The target was a bacterial acylphosphatase.

Target sequence: MKKELSAIVSGRVQGVGFRYFICRKARTLNVFGWVKNRPDGKVEALIAGEEVDLERMSFELRQGPSGSRVDECELVWKPYTQSFTSFKVMH

Starting nanobody, numbered sequentially along the chain: QVQLVESGGGLVQAGGSLRLSCAASGSVSSDDIMGWYRQAPGKQRELVAAIGPGRFLAYADSVKGRFTISRDNAKNTVYLQMNSLKPGDTAVYYCNLQGAGSPDAPRYWGQGTQVTVSS

In silico complex, binder last:
Amino acid sequence: MKKELSAIVSGRVQGVGFRYFICRKARTLNVFGWVKNRPDGKVEALIAGEEVDLERMSFELRQGPSGSRVDECELVWKPYTQSFTSFKVMH
Amino acid sequence: QVQLVESGGGLVQAGGSLRLSCAASGSVSSDDIMGWYRQAPGKQRELVAAIGPGRFLAYADSVKGRFTISRDNAKNTVYLQMNSLKPGDTAVYYCNLQGAGSPDAPRYWGQGTQVTVSS
Repeated sequence: MKKELSAIVSGRVQGVGFRYFICRKARTLNVFGWVKNRPDGKVEALIAGEEVDLERMSFELRQGPSGSRVDECELVWKPYTQSFTSFKVMH
Repeated sequence: QVQLVESGGGLVQAGGSLRLSCAASGSVSSDDIMGWYRQAPGKQRELVAAIGPGRFLAYADSVKGRFTISRDNAKNTVYLQMNSLKPGDTAVYYCNLQGAGSPDAPRYWGQGTQVTVSS
């Protein structure tokens, strides 16, 4: 079943390759959407795909890349309402 | 081996509140992710809320702002405070534990507790 996963991640998560780490994982898992840095220092993502693959993405969001520190990871699971054709790092 | 026992379900009028509890026993770690799923008749089981280490929190959009998950690590127990209940929240609620370390680690399920919200 397809779903959407909205994520907000806090900690030492900007300037540490977090967005590109998530983009690589998303492409490996064939899930789509976007990830961006927020002005408040957090990372935000919206990810769409099969629920099982989004669960794997949620694990990756909690881990982050080497050099990051995830202090808080808040996820909201939503109905699948958007079709994305790619996964983009937003600037 | 992990065993999960839910409690706190029941019948409640719309607008009311319930608090579910799930006690975990056996080989449990504070690094495990625990949470609640629900299933209404004829529907697929869906995530309601989950809590894990490092202040990891997950909610279904339909319950965000109304339900709050919390955890007592000393008791290996998670709670789901359900406020402003609606008839659409009627379902069997299942406790879930996802083993630490990997999304492929074993999942454990409780037997379920019925929540019925009357209008």

Every structure and binding outcome described here was predicted by computation, not measured.

## Mutant 1: F56H/L57M/G101R

The nanobody's Phe56 and Leu57 in CDR2 and Gly101 in CDR3 were replaced together. None had assignable contacts, because the starting design could not be placed reliably on the target. The mutant scored below that design. It too lacked a dependable binding mode, leaving no structural explanation.

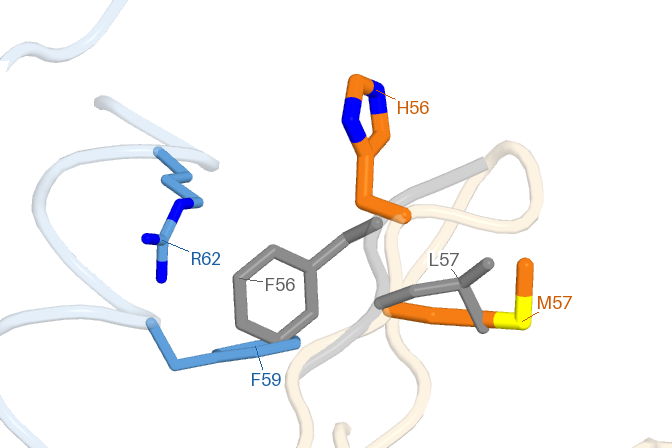
F56H and L57M near target Phe59 and Arg62, with the old binder overlaid on the new pose; old side chains are gray, new ones orange and target residues blue. Throughout, dashed lines are the polar contacts of just the one model drawn; the description keeps to bonds found in a majority of the models.

## Mutant 2: L57I/G101L/P103Q

Binder Leu57, Gly101 and Pro103, all without known partners, gave way to a branched isomer, a hydrophobic side chain and an amide, respectively. The result was a poorer predicted binder than the start. Its placement stayed uncertain, and the substitutions could not be judged separately.

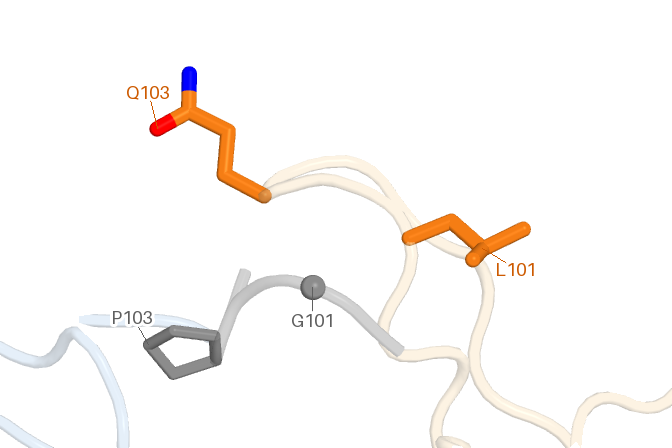
P103Q and G101L, with the old binder overlaid on the new pose and no target residue close enough to draw.

## Mutant 3: G54L

Gly54 in the binder's CDR2, also without defined contacts, became leucine. This was expected to reduce affinity. No reliable complex emerged to show why, and the starting design remained the current lead.

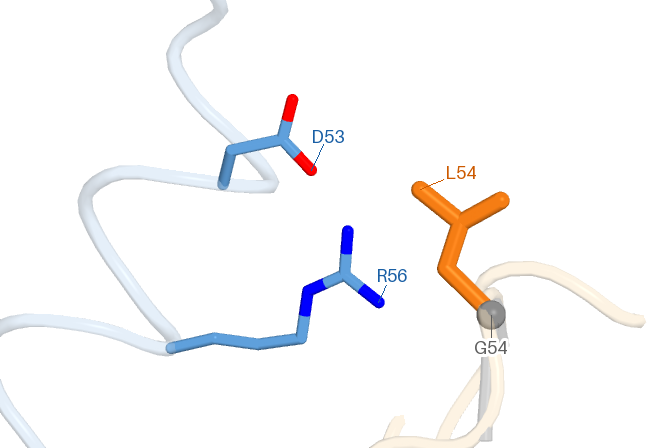
G54L near target Asp53 and Arg56, with the old binder overlaid on the new pose.

## Mutant 4: G54N/Q98R/A105S

Binder Gly54 took a polar side chain, while in CDR3 Gln98 gained a positive charge and Ala105 a hydroxyl. None had established partners. The mutant scored above the start and became the current lead.

A credible complex now appeared. Arg98 formed a salt bridge with Glu55 on a target helix, Asn54 grazed the target strand from Val70 to Cys73, and Ser105 made no consistent contact. The charge pair may have helped orient the nanobody, although no substitution was tested alone.

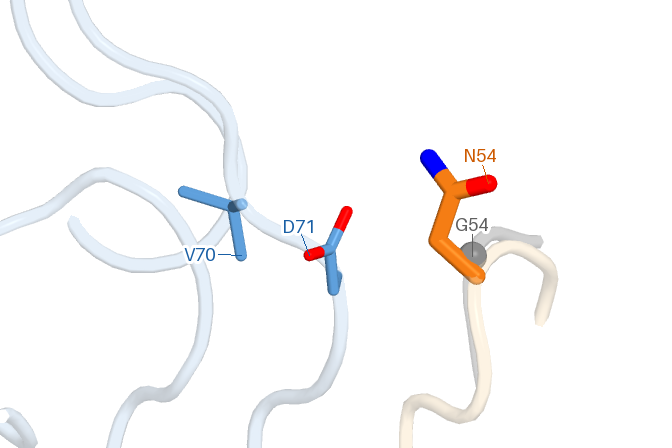
G54N beside target Val70 and Asp71.

## Mutant 5: R98Y/A100L/S102K

In the lead's CDR3, Arg98 paired with target Glu55, the backbone of Ala100 hydrogen-bonded to target Arg62, and Ser102 brushed target Phe59 and Arg62. Replacing all three gave a much poorer predicted binder, with no well-defined complex. Tyrosine could not keep the salt bridge, and lysine may have been repelled by Arg62, but their shares of the loss were unresolved.

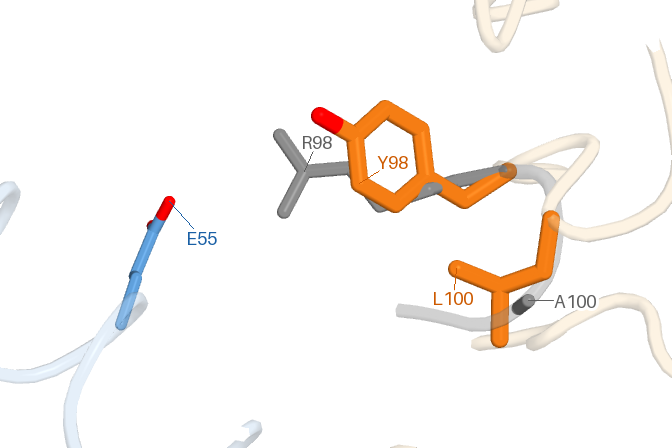
R98Y and A100L with target Glu55, the mutant overlaid on the earlier design's pose.

## Mutant 6: N54P/F56W

Both substitutions lay in CDR2, where Asn54 skimmed target residues 70–73 and Phe56 rested against target Arg62, Cys73 and Leu75. The pair was expected to enhance affinity, and the mutant took over as the current lead.

Trp56 kept the same partners, and Pro54 only lightly touched target Arg62, Val70, Asp71 and Glu72. New contacts arose elsewhere: binder Ile33 packed against target Phe59, the Pro53 backbone hydrogen-bonded to target Arg62, and binder Arg55 paired its backbone with that of target Cys73. Proline restricts backbone rotation, so it may have held the loop in a shape suited to the target strand.

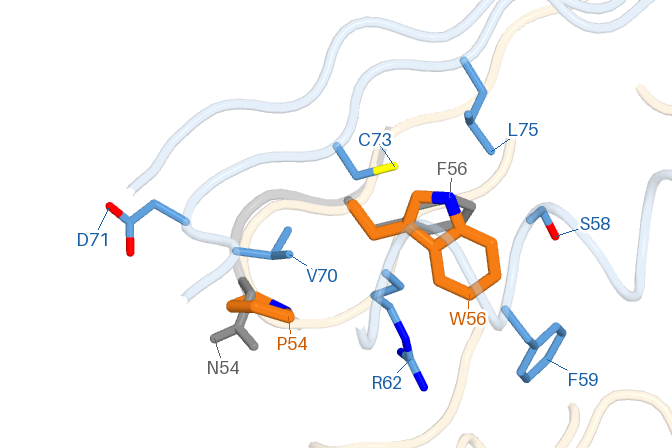
F56W and N54P among target Ser58, Phe59, Arg62, Val70, Asp71, Cys73 and Leu75.

## Mutant 7: P54N

Binder Pro54, in glancing contact with target Arg62 and residues 70–72, reverted to asparagine while Trp56 stayed. The mutant scored far below the current lead.

Asn54 again grazed target residues 70–73, and the hydrogen bond from binder Pro53 to target Arg62 disappeared. This single substitution isolated the value of proline. Since neither side chain made much contact, that value probably lay in shaping the loop.

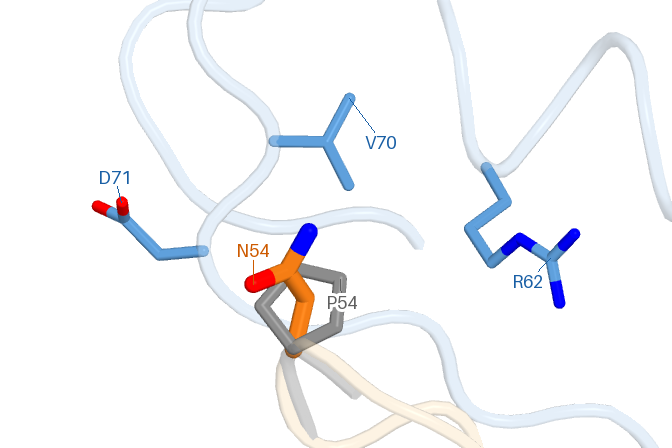
P54N beside target Arg62, Val70 and Asp71.

## Mutant 8: V28I/P54G/A100G

Val28 in the binder's CDR1 had no persistent partner, Pro54 lay lightly against the target, and Ala100 bonded through its backbone to target Arg62. The substitutions were expected to reduce affinity sharply, and the binding mode became uncertain. Glycine in both CDR2 and CDR3 plausibly made the loops more costly to order, consistent with the preceding loss of proline.

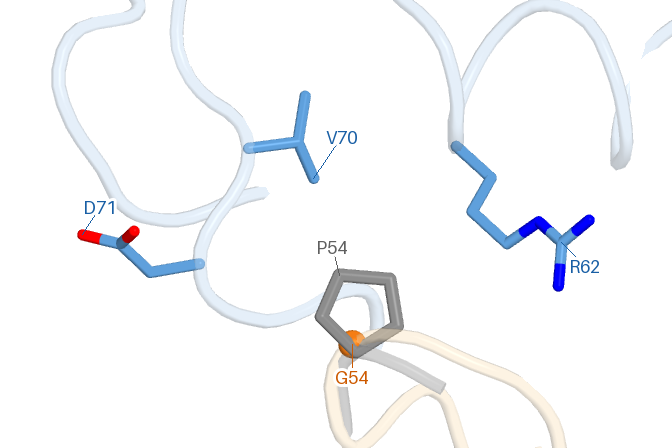
P54G near target Arg62, Val70 and Asp71, the mutant overlaid on the earlier design's pose.

## Mutant 9: R98T

The lead's Arg98 formed a salt bridge with target Glu55 and leaned on target Phe59. Exchanging it for small, neutral threonine produced a better predicted binder, which became the current lead.

Thr98 gave up the salt bridge and scarcely reached Phe59. In CDR1, however, the Asp31 backbone gained a hydrogen bond to target Arg62, and Ile33 packed against the same arginine. The shorter side chain may have let CDR1 settle closer. The salt bridge was evidently dispensable in this background.

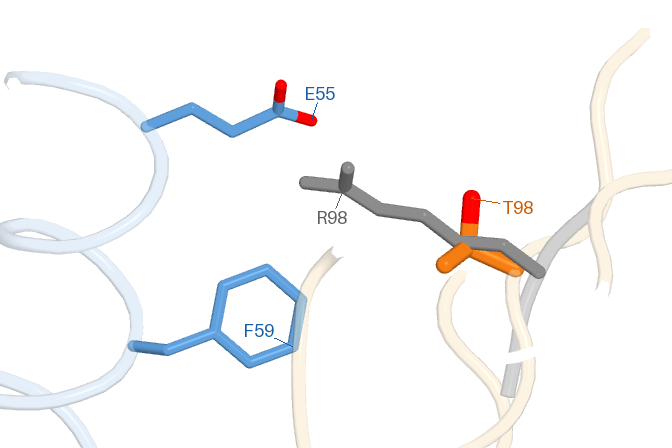
R98T beside target Glu55 and Phe59.

## Mutant 10: D31N/W56F/T98R

Binder Asp31, backbone-bonded to target Arg62, lost its charge. Trp56, lying on target Arg62, Cys73 and Leu75, returned to phenylalanine, and Thr98, at the edge of target Phe59, returned to arginine. The combination scored above the current lead and replaced it.

Phe56 covered the same patch and Arg98 recovered its salt bridge with target Glu55. Asn31 had no steady partner, and binder Ile33 withdrew from target Phe59 and Arg62. These contacts did not readily explain the gain. Given mutant 9, the preferred residue at position 98 may have depended on the rest of the binder.

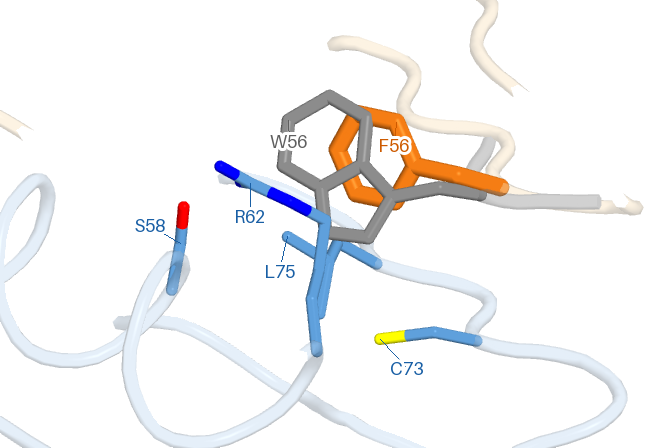
W56F among target Ser58, Arg62, Cys73 and Leu75.

## Mutant 11: R55I/G101E/D104A

The lead's Arg55 packed against target Glu72, formed a salt bridge with it, and paired its backbone with target Cys73. Gly101 just reached target Phe59, and Asp104 made a salt bridge with target Arg56. Changing these three was expected to reduce affinity.

Ile55 preserved the packing and backbone bond but not the charge pair, while Glu101 and Ala104 made no lasting contact. Lost charge complementarity at both the target strand and the helix was the likely cause.

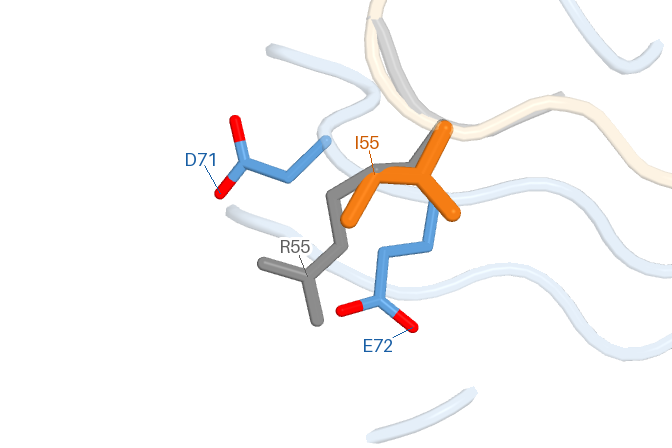
R55I beside target Asp71 and Glu72.

## Mutant 12: P54G/R55D/G101S

Binder Pro54 now rested on target Asp71, Arg55 engaged target Glu72 and Cys73, and Gly101 bordered target Phe59. Their replacement yielded a far poorer predicted binder that could not be positioned reliably. Aspartate would have put a negative charge beside the acidic Asp71 and Glu72 while glycine loosened the loop, and either could have been damaging.

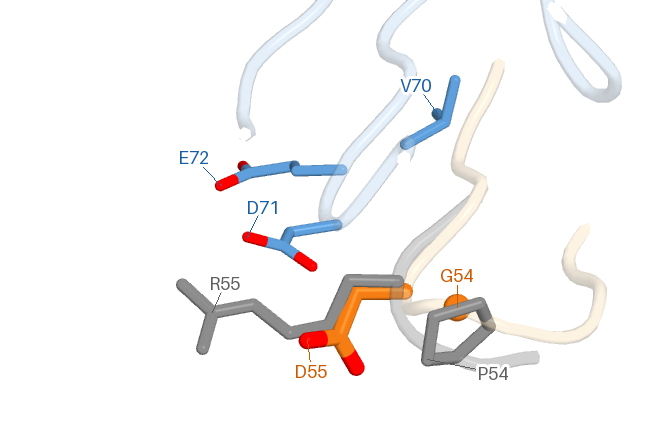
R55D and P54G near target Val70, Asp71 and Glu72, the mutant overlaid on the earlier design's pose.

## Mutant 13: L57W/G101M/P103M

Larger hydrophobic residues replaced binder Leu57, whose backbone paired with target Cys73 and Leu75; Gly101, next to target Phe59; and Pro103, which packed against target Arg56 and Phe59. The mutant scored below the current lead.

Trp57 kept the backbone bonds and added packing against target Glu72. Met101 only brushed Phe59, while Met103 extended the proline's contacts to target Glu55. However, binder Asp104 lost its salt bridge with Arg56. Removing the neighboring proline may have let CDR3 shift, at a cost the extra packing did not repay.

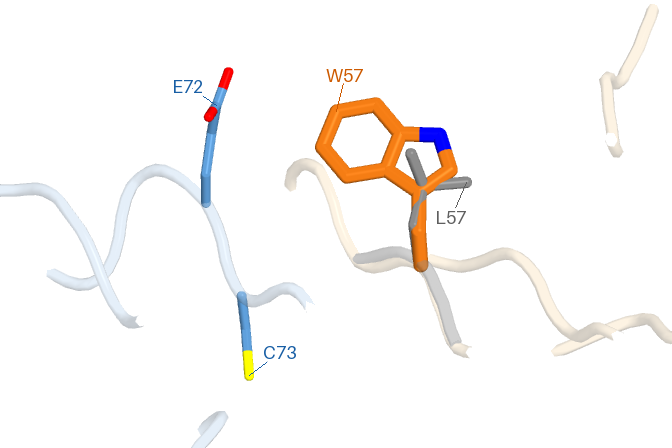
L57W beside target Glu72 and Cys73.

## Mutant 14: R55Y/R107F

Aromatic residues replaced two binder arginines: Arg55, salt-bridged to target Glu72, and Arg107 in CDR3, salt-bridged to target Glu55. A large drop in affinity was predicted, and no convincing complex remained. Neutral rings could not supply the countercharge these glutamates appeared to favor, though neither substitution was isolated.

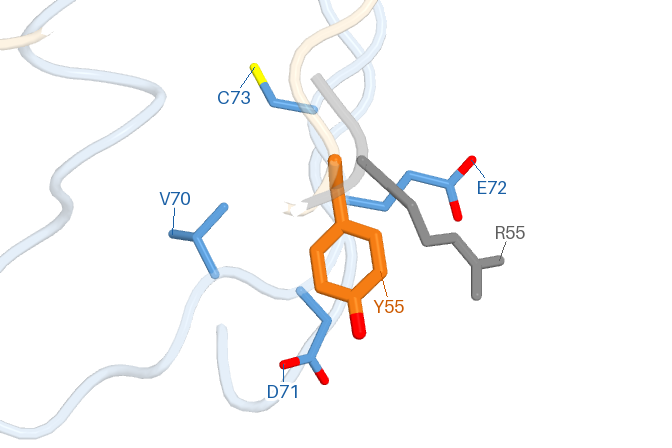
R55Y near target Val70, Asp71, Glu72 and Cys73, the mutant overlaid on the earlier design's pose.

## Mutant 15: A100Y

Binder Ala100, by now only just touching target Phe59 and Arg62, was enlarged to tyrosine. This made a poorer predicted binder. The ring reached target Gln63 as well, but all its contacts stayed marginal. It apparently added bulk without finding a pocket, although the contacts gave no clear reason for the decline.

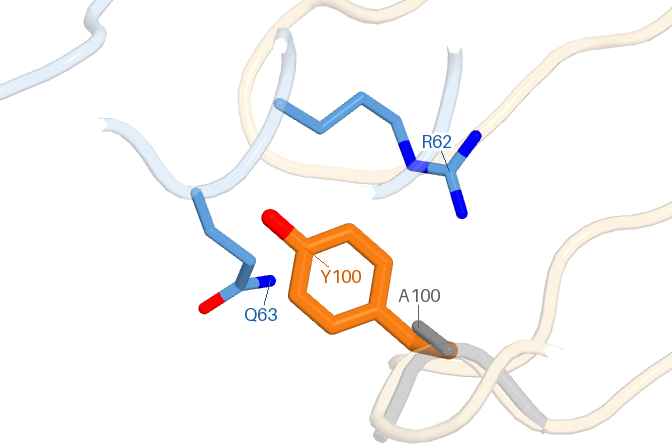
A100Y beside target Arg62 and Gln63.

## Mutant 16: L57R/P103M/R107T

In the current lead, Leu57 paired with the target backbone at Cys73 and Leu75, Pro103 lay against target Arg56 and Phe59, and Arg107 balanced target Glu55. With all three replaced, the mutant scored far lower and had no dependable placement. Threonine could not keep the salt bridge, and methionine may again have loosened CDR3. The effect of Arg57 could not be separated from these.

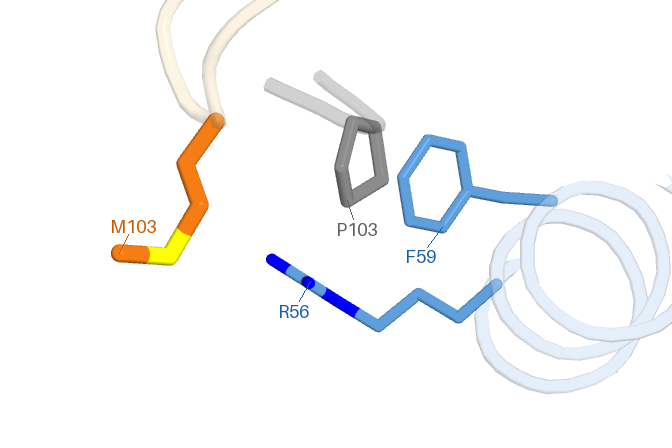
P103M near target Arg56 and Phe59, the mutant overlaid on the earlier design's pose.

## Mutant 17: F56I/R98L/G101R

Binder Phe56 sat against target Arg62, Cys73 and Leu75, Arg98 paired with target Glu55, and Gly101 skirted target Phe59. The three substitutions were expected to reduce affinity greatly, and the complex was no longer well defined. Isoleucine lacked the flat ring that had bridged helix and strand, and Arg101 may have approached the target's arginines. Because mutant 9 had tolerated a neutral residue at position 98, losing that charge was not a sufficient explanation.

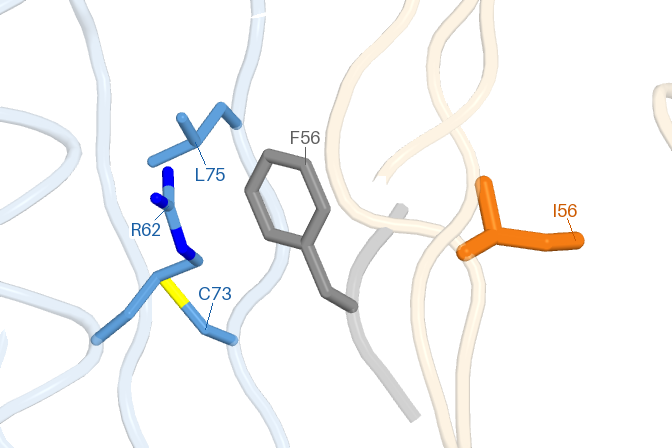
F56I near target Arg62, Cys73 and Leu75, the mutant overlaid on the earlier design's pose.

## What the target favored

Mutant 10 was the best design overall. It carried D31N/G54P/Q98R/A105S relative to the start, scored far above it, and had a confidently predicted interface.

Final sequence: QVQLVESGGGLVQAGGSLRLSCAASGSVSSNDIMGWYRQAPGKQRELVAAIGPPRFLAYADSVKGRFTISRDNAKNTVYLQMNSLKPGDTAVYYCNLRGAGSPDSPRYWGQGTQVTVSS

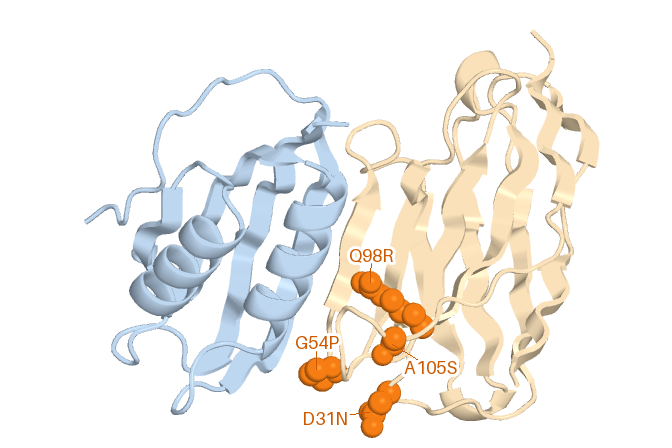
The whole final complex, with the target pale blue, the binder pale orange and side chains that differ from the start as orange spheres.

The predictions favored a binder that ran alongside the target strand, as if extending its sheet. Binder Arg55, Leu57, Tyr59 and Asp61 made backbone hydrogen bonds along target Cys73, Leu75 and Trp77. Binder Ala58 packed against target Leu75, and the framework contributed Leu47 against Trp77, Asp61 against Val76 and Lys78, and Lys64 against Val76.

In CDR2, the preferred side chains were a rigid proline at 54, a positive charge at 55 facing target Glu72, and phenylalanine or tryptophan at 56 against target Arg62, Cys73 and Leu75. Proline had the most direct support. CDR3 matched the target helix, with Arg98 and Arg107 facing Glu55, Asp104 facing Arg56, and Pro103 on Arg56 and Phe59. Position 98 also accepted threonine in one background.

The predictions argued against replacing Pro54, placing tyrosine at 100, or giving up the charges at 55, 104 and 107 and the proline at 103. Evidence for those charges and for Pro103 came only from combined substitutions. Added bulk and broader contact did not by themselves improve predicted affinity; loop shape and matched charges appeared to matter more.